Our target is an ATPase of the T2SS/T4P/T4SS family from an unclassified Mesorhizobium, or possibly just one domain of that protein. The site we are looking at is a surface of beta strands bordered by loops, and the binder is a nanobody of 115 residues.

Here is the target: MSEIAINRPGELFIERLGAKEMEHVVKREVTPGWIRHISTGVASATNQVINEEKPVLSAALPSGERIQCILPPAAPEGGAISIRKQVIMDMSLAAYKDLGAFEDT

And here is the starting nanobody: QVQLQESGGGLVQAGGSLRLSCAASGSTVDDALMTWYRQAPGKQREWVATMLMYGTLKYASSVEGRFTLSRDNAKNTVYLQMNSLKPEDTAVYYCNLQRGGNEYWGQGTQVTVSS

Co-folded model of the target and the binder:
């Protein structure tokens, strides 16, 4: 798996290495709030800012991921995220929660 | 060194069309986050449209249906096709490239839409 895309809340698209097409996965857990939490977490982790005046962010994480985040007003449906990895391993729900799991309250 | 050059601006009557170009050097457009912003005199800079690295397109509600992003990877250029232009679209339009935590801006191209 080389790419993950969230074009809008509620869904994922996954491109596996060597695949002709992306897999579409419905995920209700991918809410506007979830996308915002991942995006602000990425910004904090990379000493960047994402907000209403600058609603787009591109980052390279220390773990090797390249990520693009887009929030409202740039993504009026509630947000968009793209993740690209060099080596794709089985992506667990725990890995998703680690990227965006700061909103417990 | 990454450089962005906008072109295609000008004066046009309301209802007309223009195509803006953003030619990049020093980085490829197909693996970057490519964005157009605009700024009218006395106003804050406004987000217009963004292309994600795999081609997903996002537009501001004020331009959706009238503006279209596209990309020519062979020319390393992003385009903003602007149709049904309105006087409210008058602004300096800026191309923005973000990759790996770095951000680059063009110098801007003026678009003026007369009534």
């Amino acid at each position: 798996m080389s790419e993950i895309a969230i074009n809008r809340p509620g869904e994922l698209f996954i491109e596996r290495l060597g695949a002709k097409e992306m897999e579409h996965v419905v995920k209700r857990e991918v809410t506007p709030g979830w996308i915002r939490h991942i995006s602000t977490g990425v910004a904090s982790a990379t000493n960047q800012v994402i907000n209403e005046e600058k609603p787009v962010l591109s980052a390279a994480l220390p773990s090797g991921e390249r990520i693009q985040c887009i929030l409202p007003p740039a993504a009026p449906e509630g947000g968009a995220i793209s993740i690209r990895k060099q080596v794709i391993m089985d992506m667990s729900l725990a890995a998703y929660k680690d990227l965006g799991a700061f909103e417990d309250t | 060194q990454v450089q962005l050059q906008e072109s295609g601006g000008g004066l046009v009557q309301a209802g007309g069309s223009l195509r803006l170009s953003c030619a990049a050097s020093g980085s490829t457009v197909d693996d970057a986050l490519m964005t157009w912003y605009r700024q009218a005199p006395g106003k804050q800079r406004e987000w217009v449209a963004t292309m994600l690295m795999y081609g997903t397109l996002k537009y501001a509600s004020s331009v959706e249906g009238r503006f279209t992003l596209s990309r020519d990877n062979a020319k390393n250029t992003v385009y903003l096709q602007m149709n049904s232009l309105k006087p409210e679209d008058t602004a300096v339009y800026y191309c923005n490239l973000q990759r790996g935590g770095n951000e680059y801006w063009g110098q801007g191209t003026q678009v003026t839409v007369s009534s």

Numbering runs sequentially along each chain and follows no antibody scheme. The target's strands offer hydrophobic side chains, such as V56 and I70, among polar and charged ones, such as R66, Q68, S82 and R84. The nanobody meets this surface with all three of its binding loops, CDR1, CDR2 and CDR3.

Every structure and outcome here comes from a model's prediction, with nothing measured at the bench. Each variant is built on the best design so far, which we call the baseline, and is compared with it.

## Variant 1: K58V

We begin in CDR2 with K58V, and computed binding stays about level. The lysine forms a salt bridge with the target's E77 and a hydrogen bond to the backbone of its N7, while valine only grazes target A74. Those polar links may bring little net gain, since water competes for the same groups. We keep the starting design.

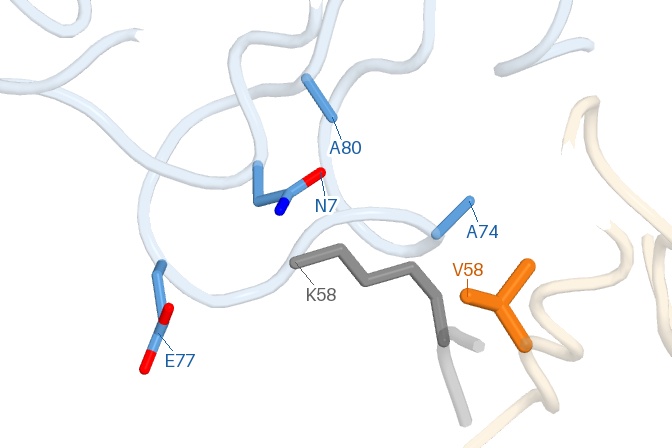
K58V beside target N7, A74, E77 and A80, with the old side chain in gray, the new one in orange and target residues in blue. The close-ups each come from a single predicted structure, whose polar contacts are dashed; a bond that most other predictions lack is treated as absent in the text.

## Variant 2: L33R

In CDR1, L33R is predicted to destabilize the complex severely. Leucine lies against the target's V56, L57, S58 and Q68. With arginine, the model cannot place the binder reliably, so we have no new contacts to read. A plausible reason is that this partly hydrophobic patch has no good place for a long, charged side chain.

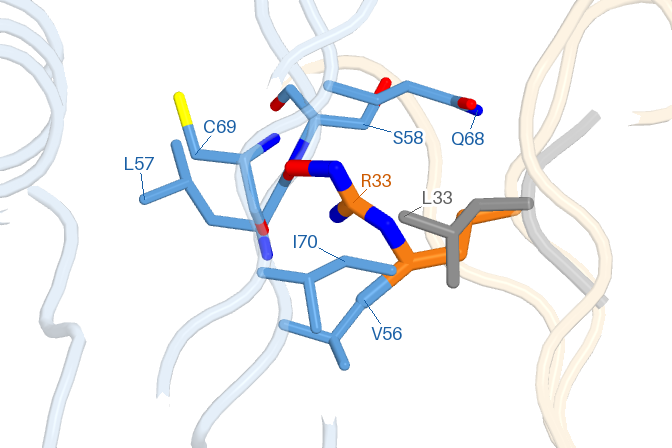
L33R, with target residues including V56, L57, S58 and Q68.

## Variant 3: L33H

At the same position, L33H makes the nanobody far less likely to bind, by the model. Once again, leucine's fit against target V56 and its neighbors gives way to an uncertain placement. Histidine is shorter than arginine and mostly neutral, which suggests that the trouble extends beyond charge to polarity or shape. Leucine stays.

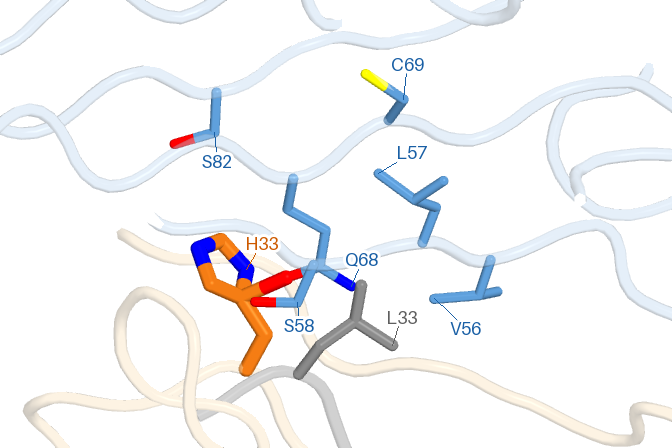
L33H near the target's V56, L57, S58 and Q68.

## Variant 4: Y54L

Back in CDR2, we swap in Y54L, and computed binding goes up sharply. Tyrosine rests on the target's E3, A5 and S82. Leucine keeps all three and also reaches I4. Elsewhere, binder D31 gains packing against target R66 and a backbone hydrogen bond to target Q68, and binder W47 meets target I70.

The smaller aliphatic side chain may let the whole nanobody seat itself more closely than the aromatic ring allows. This variant becomes the baseline.

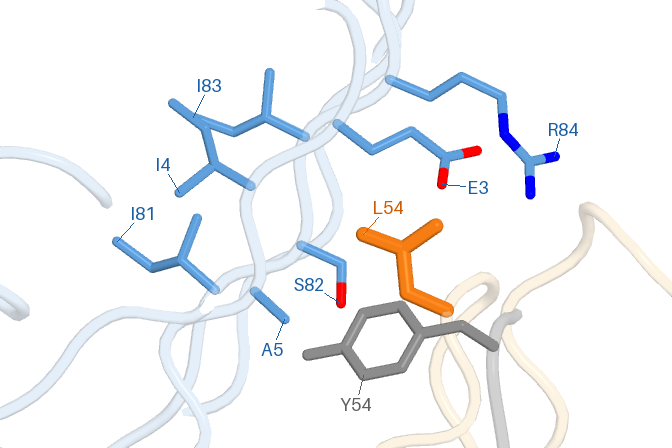
Y54L among target residues including E3, I4, A5 and S82.

## Variant 5: M53V

Next door, M53V is expected to reduce affinity. Methionine stretches across the target's R66, Q68, S82, I83 and R84, and its backbone hydrogen-bonds to Q68. Valine retains only the packing against Q68, and the contacts just gained by binder D31 and W47 disappear. It seems too short to span these strands, so we stay with methionine.

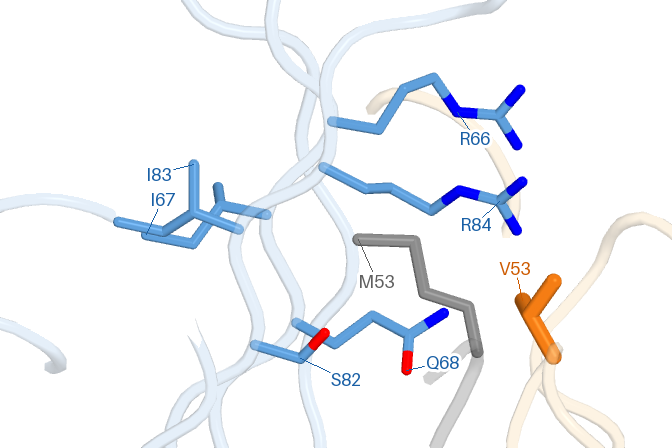
M53V, shown with target R66, Q68, S82, I83 and R84.

## Variant 6: Y59F

Further along CDR2, Y59F is predicted to bind about as well as the baseline. Tyrosine only brushes the target's P76, and phenylalanine makes similarly faint contact with A74 and P76. The hydroxyl apparently matters little out at this edge of the interface, and the swap is not carried forward.

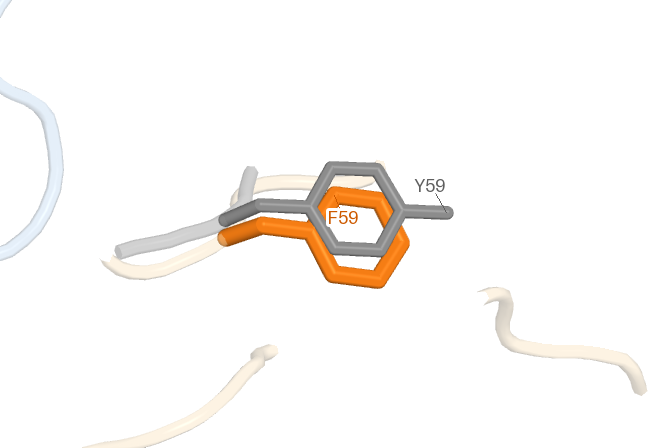
Y59F, with no target residue near enough to be drawn.

## Variant 7: L54S

With L54S in CDR2, computed binding goes down steeply. Where leucine sits snugly against target E3, I4, A5 and S82, serine just skims E3, S82 and R84. New hydrogen bonds appear elsewhere, including one from the backbone of binder M53 to target R84, but D31 loses its bond to target Q68. A small polar side chain probably leaves too much of this patch uncovered. We keep leucine.

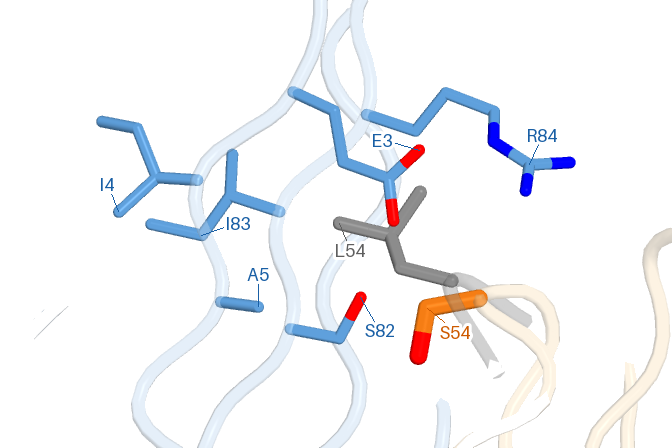
L54S beside the target's E3, I4, A5, S82 and R84.

## Variant 8: L52R

Another CDR2 swap, L52R, is predicted to bind much worse. This leucine contacts the target's Q68, I70, I81 and S82, and arginine holds on to I70 alone. Binder W47 and T50 also lose their contacts with that isoleucine. We can infer that a long, charged residue fits poorly here and disturbs its neighbors. The baseline is unchanged.

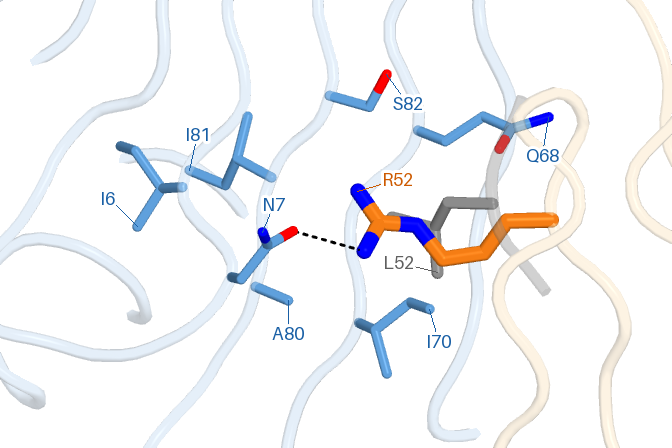
L52R, with target residues including Q68, I70, I81 and S82.

## Variant 9: L52T

At that same position, L52T is predicted to stabilize the complex. Threonine gives up leucine's contacts with target Q68 and I81, but it still lies against I70 and S82 and adds a hydrogen bond to S82. The target's R84 also gains a salt bridge with binder D31 and a hydrogen bond from the backbone of binder M53.

Some contacts go, including those of binder W47 and T50 with target I70. Still, threonine's pairing of a methyl group and a hydroxyl seems to suit a spot where an isoleucine adjoins a serine. L52T joins Y54L in the baseline.

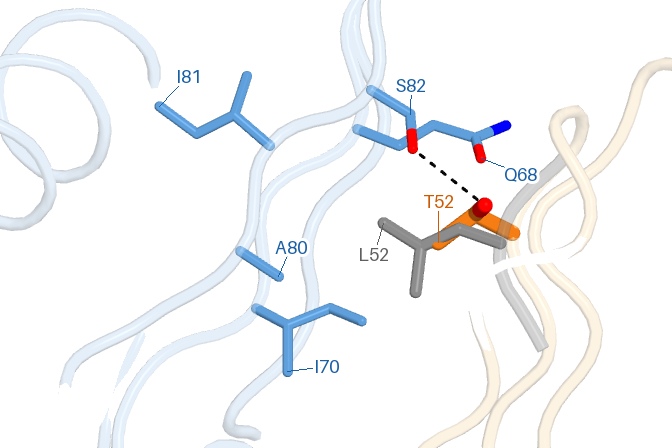
L52T near target Q68, I70, A80, I81 and S82.

## Variant 10: V29I and Y59M

Now we have two swaps together, V29I in CDR1 and Y59M in CDR2, and the pair is expected to enhance affinity. Neither position keeps up a contact with the target, before or after. Elsewhere, binder D31 regains its backbone hydrogen bond to target Q68 while losing its salt bridge to R84, and binder T50 and T52 settle against target I70 and Q68, respectively.

An indirect effect on loop shape is possible, but the contacts give no clear explanation, and we cannot credit either swap alone. Both enter the baseline.

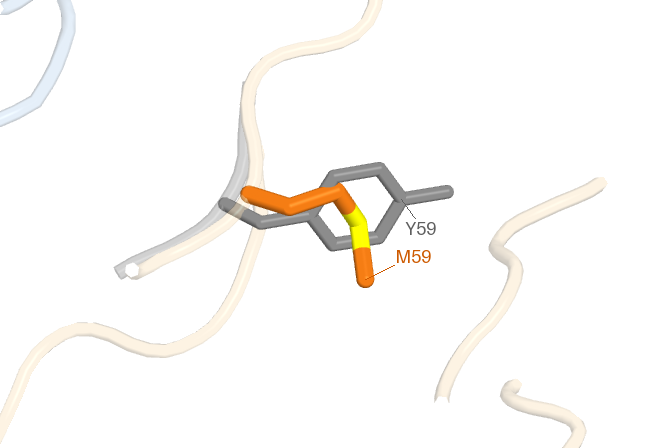
Y59M, which has no target residue within drawing distance.

## Variant 11: T56R

T56R, in CDR2, leaves the nanobody much less likely to bind, by the model. Threonine nestles against the target's N7 and hydrogen-bonds to both N7 and S82. Arginine preserves only a bond to N7, and nearby binder T52 loses its packing against target Q68 and S82. The larger side chain probably disrupts a close-fitting polar network, so threonine remains.

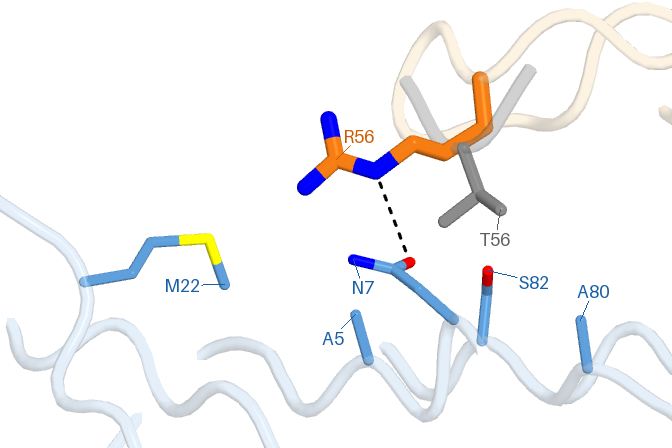
T56R alongside target A5, N7, M22, A80 and S82.

## Variant 12: A32G

In CDR1, A32G makes no appreciable difference to predicted binding. Alanine and glycine alike have only glancing contact with the target's Q68. Binder Q98 picks up packing and a hydrogen bond at target V56, without a net benefit. The methyl group looks dispensable, but removing it gains nothing, and the baseline stands.

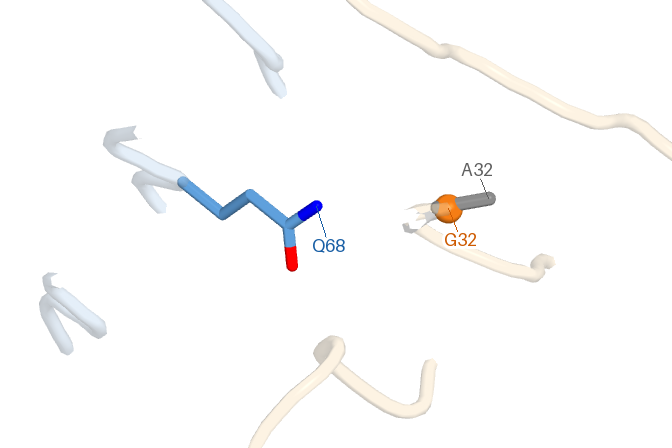
A32G next to the target's Q68.

## Variant 13: M53I

We return to CDR2 with M53I, which is expected to reduce affinity greatly. Isoleucine keeps the backbone hydrogen bond to target Q68 and still touches Q68 and R84, but it loses methionine's contacts with R66, S82 and I83. Both residues are hydrophobic and similar in size, so the difference probably lies in the reach and flexibility of an unbranched chain. We set the swap aside.

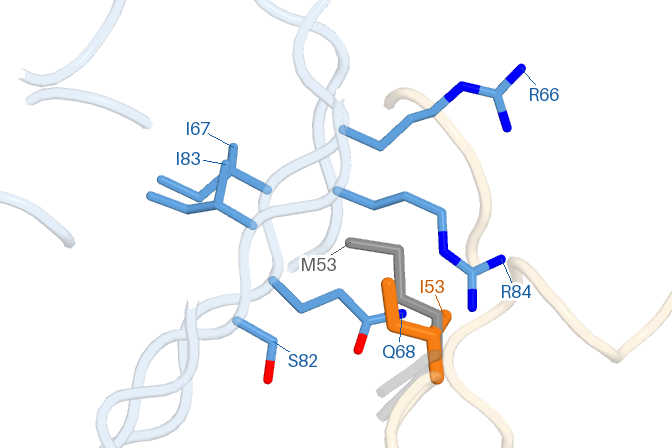
M53I among target R66, Q68, S82, I83 and R84.

## Variant 14: M53Y

An aromatic residue at this position, M53Y, sends computed binding far down. Tyrosine makes hydrogen bonds to the target's E3 and S82 and leans on Q68 and R84. However, the backbone bond to Q68 goes, as does packing against R66, S82 and I83, and binder T52 comes away from target Q68 and I70. The new bonds apparently cannot pay for accommodating a rigid ring. Methionine stays.

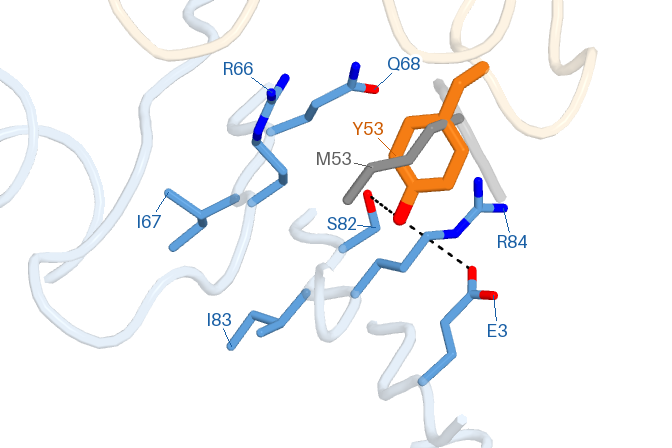
M53Y, with target residues including E3, Q68, S82 and R84.

## Variant 15: G100S

Over in CDR3, G100S leaves the predicted stability of the complex essentially unchanged. The backbone hydrogen bond to target S58 survives, and serine adds a bond to target R66. An extra hydrogen bond need not help, perhaps because both partners give up water to form it. The baseline retains glycine.

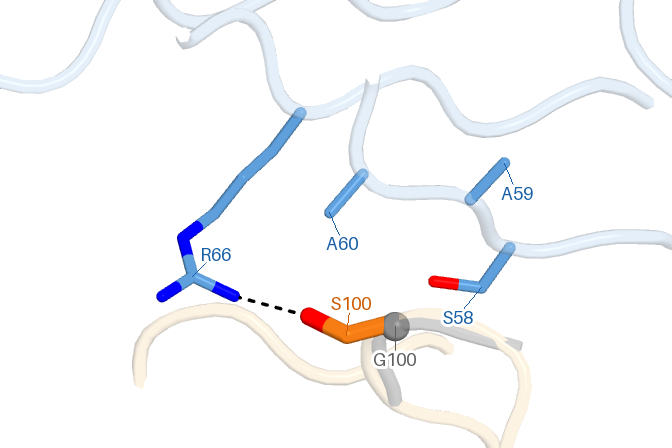
G100S beside target S58, A59, A60 and R66.

## Variant 16: T52N

The CDR2 swap T52N is predicted to destabilize the complex substantially. Asparagine still hydrogen-bonds to the target's S82 and touches Q68, but it lacks threonine's packing against I70 and S82. Binder T56 also loses its own bond to target S82. So a hydrogen bond from position 52 seems insufficient without a compact shape and some nonpolar surface. We keep threonine.

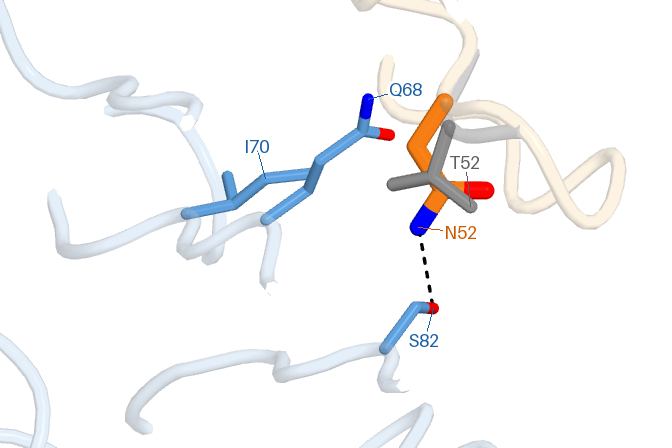
T52N with the target's Q68, I70 and S82.

## Variant 17: M53S

One residue along, M53S is predicted to bind far worse. Serine keeps the backbone hydrogen bond to target Q68 and adds another through its side chain, yet all of methionine's packing is gone. That supports the idea that this position contributes largely by covering the target's strands, and the baseline holds.

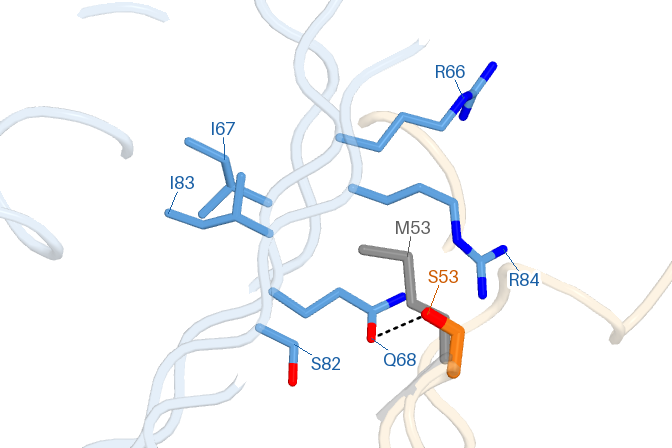
M53S near target R66, Q68, S82, I83 and R84.

## Variant 18: L54D

With L54D, also in CDR2, computed binding goes down. Aspartate trades leucine's packing against target E3, A5 and S82 for a salt bridge with R84, and binder D31 loses its backbone bond to target Q68. The salt bridge may offer some compensation, but a nonpolar side chain appears to suit this patch better, especially with the target's acidic E3 nearby. Leucine remains.

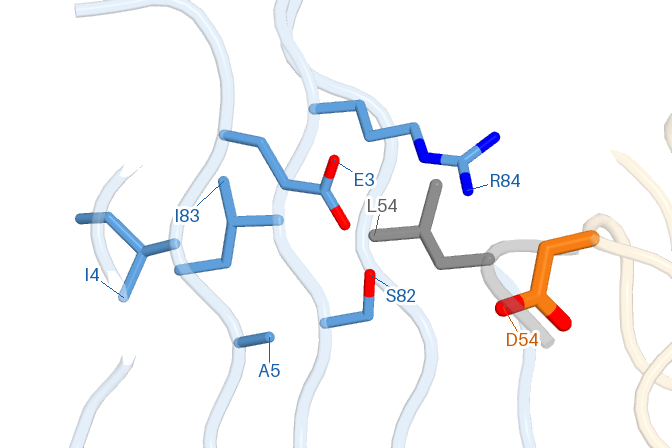
L54D, shown with target residues including E3, A5, S82 and R84.

## Variant 19: L33W and M53W

Here we pair L33W in CDR1 with M53W in CDR2, and the nanobody is far less likely to bind, by the model. In the baseline, L33 rests on target V56 and Q68, while M53 spans the strands carrying target Q68 and S82. With two tryptophans, no dependable arrangement of the complex emerges. Crowding is a reasonable guess, though we cannot separate the two swaps. Neither is kept.

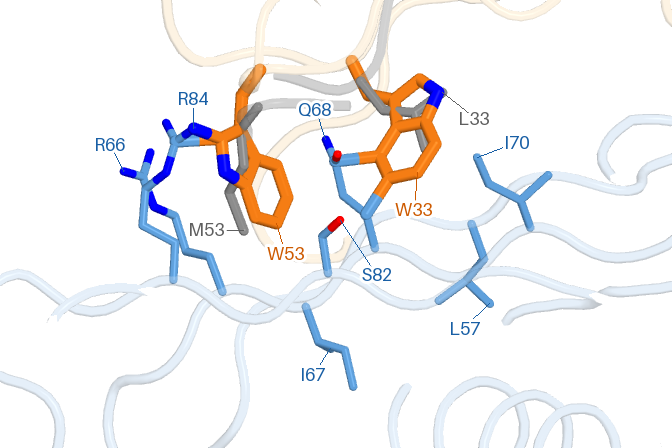
L33W and M53W, with target residues including L57, R66, Q68, I70, S82 and R84.

## What this target wants

The best design overall is variant 10, which carries V29I, L52T, Y54L and Y59M. It is predicted to bind far better than the starting nanobody, and the model is confident about its interface.

Here is its sequence: QVQLQESGGGLVQAGGSLRLSCAASGSTIDDALMTWYRQAPGKQREWVATMTMLGTLKMASSVEGRFTLSRDNAKNTVYLQMNSLKPEDTAVYYCNLQRGGNEYWGQGTQVTVSS

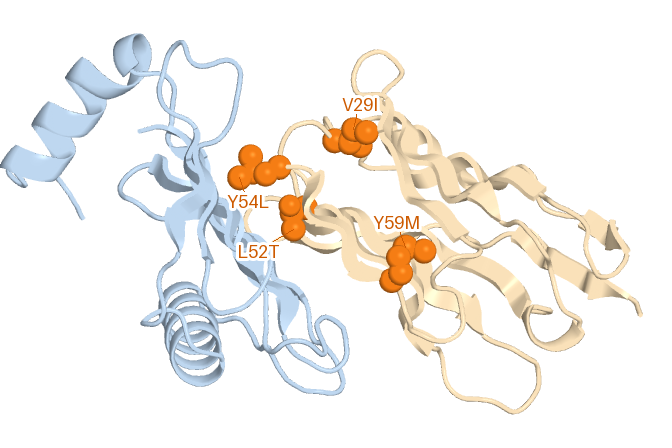
The whole final complex, with the target in pale blue, the binder in pale orange and the side chains changed from the start as orange spheres.

The predictions favor a binder whose CDR2 fits closely over the target's strands around Q68, I70 and S82. At binder position 52, they favor threonine, which both packs and hydrogen-bonds. At 53, they prefer long, flexible methionine to every replacement tried. At 54, leucine does better than an aromatic, a small polar or an acidic residue, and at 56, compact threonine links the target's N7 and S82. In CDR1, they favor leucine at 33, against the target's V56 and Q68. Binder I29 and M59 help as a pair, for reasons that remain unclear.

Around this core, binder D30, D31 and E103 form modelled salt bridges with target R84, R66 and K54, respectively, although no variant tests them. Binder positions 32, 58 and 100 each tolerate the one swap tried.

The predictions argue against arginine at binder positions 33, 52 and 56, against histidine at 33, and against giving up close packing at 53 or 54 in exchange for a new hydrogen bond or salt bridge.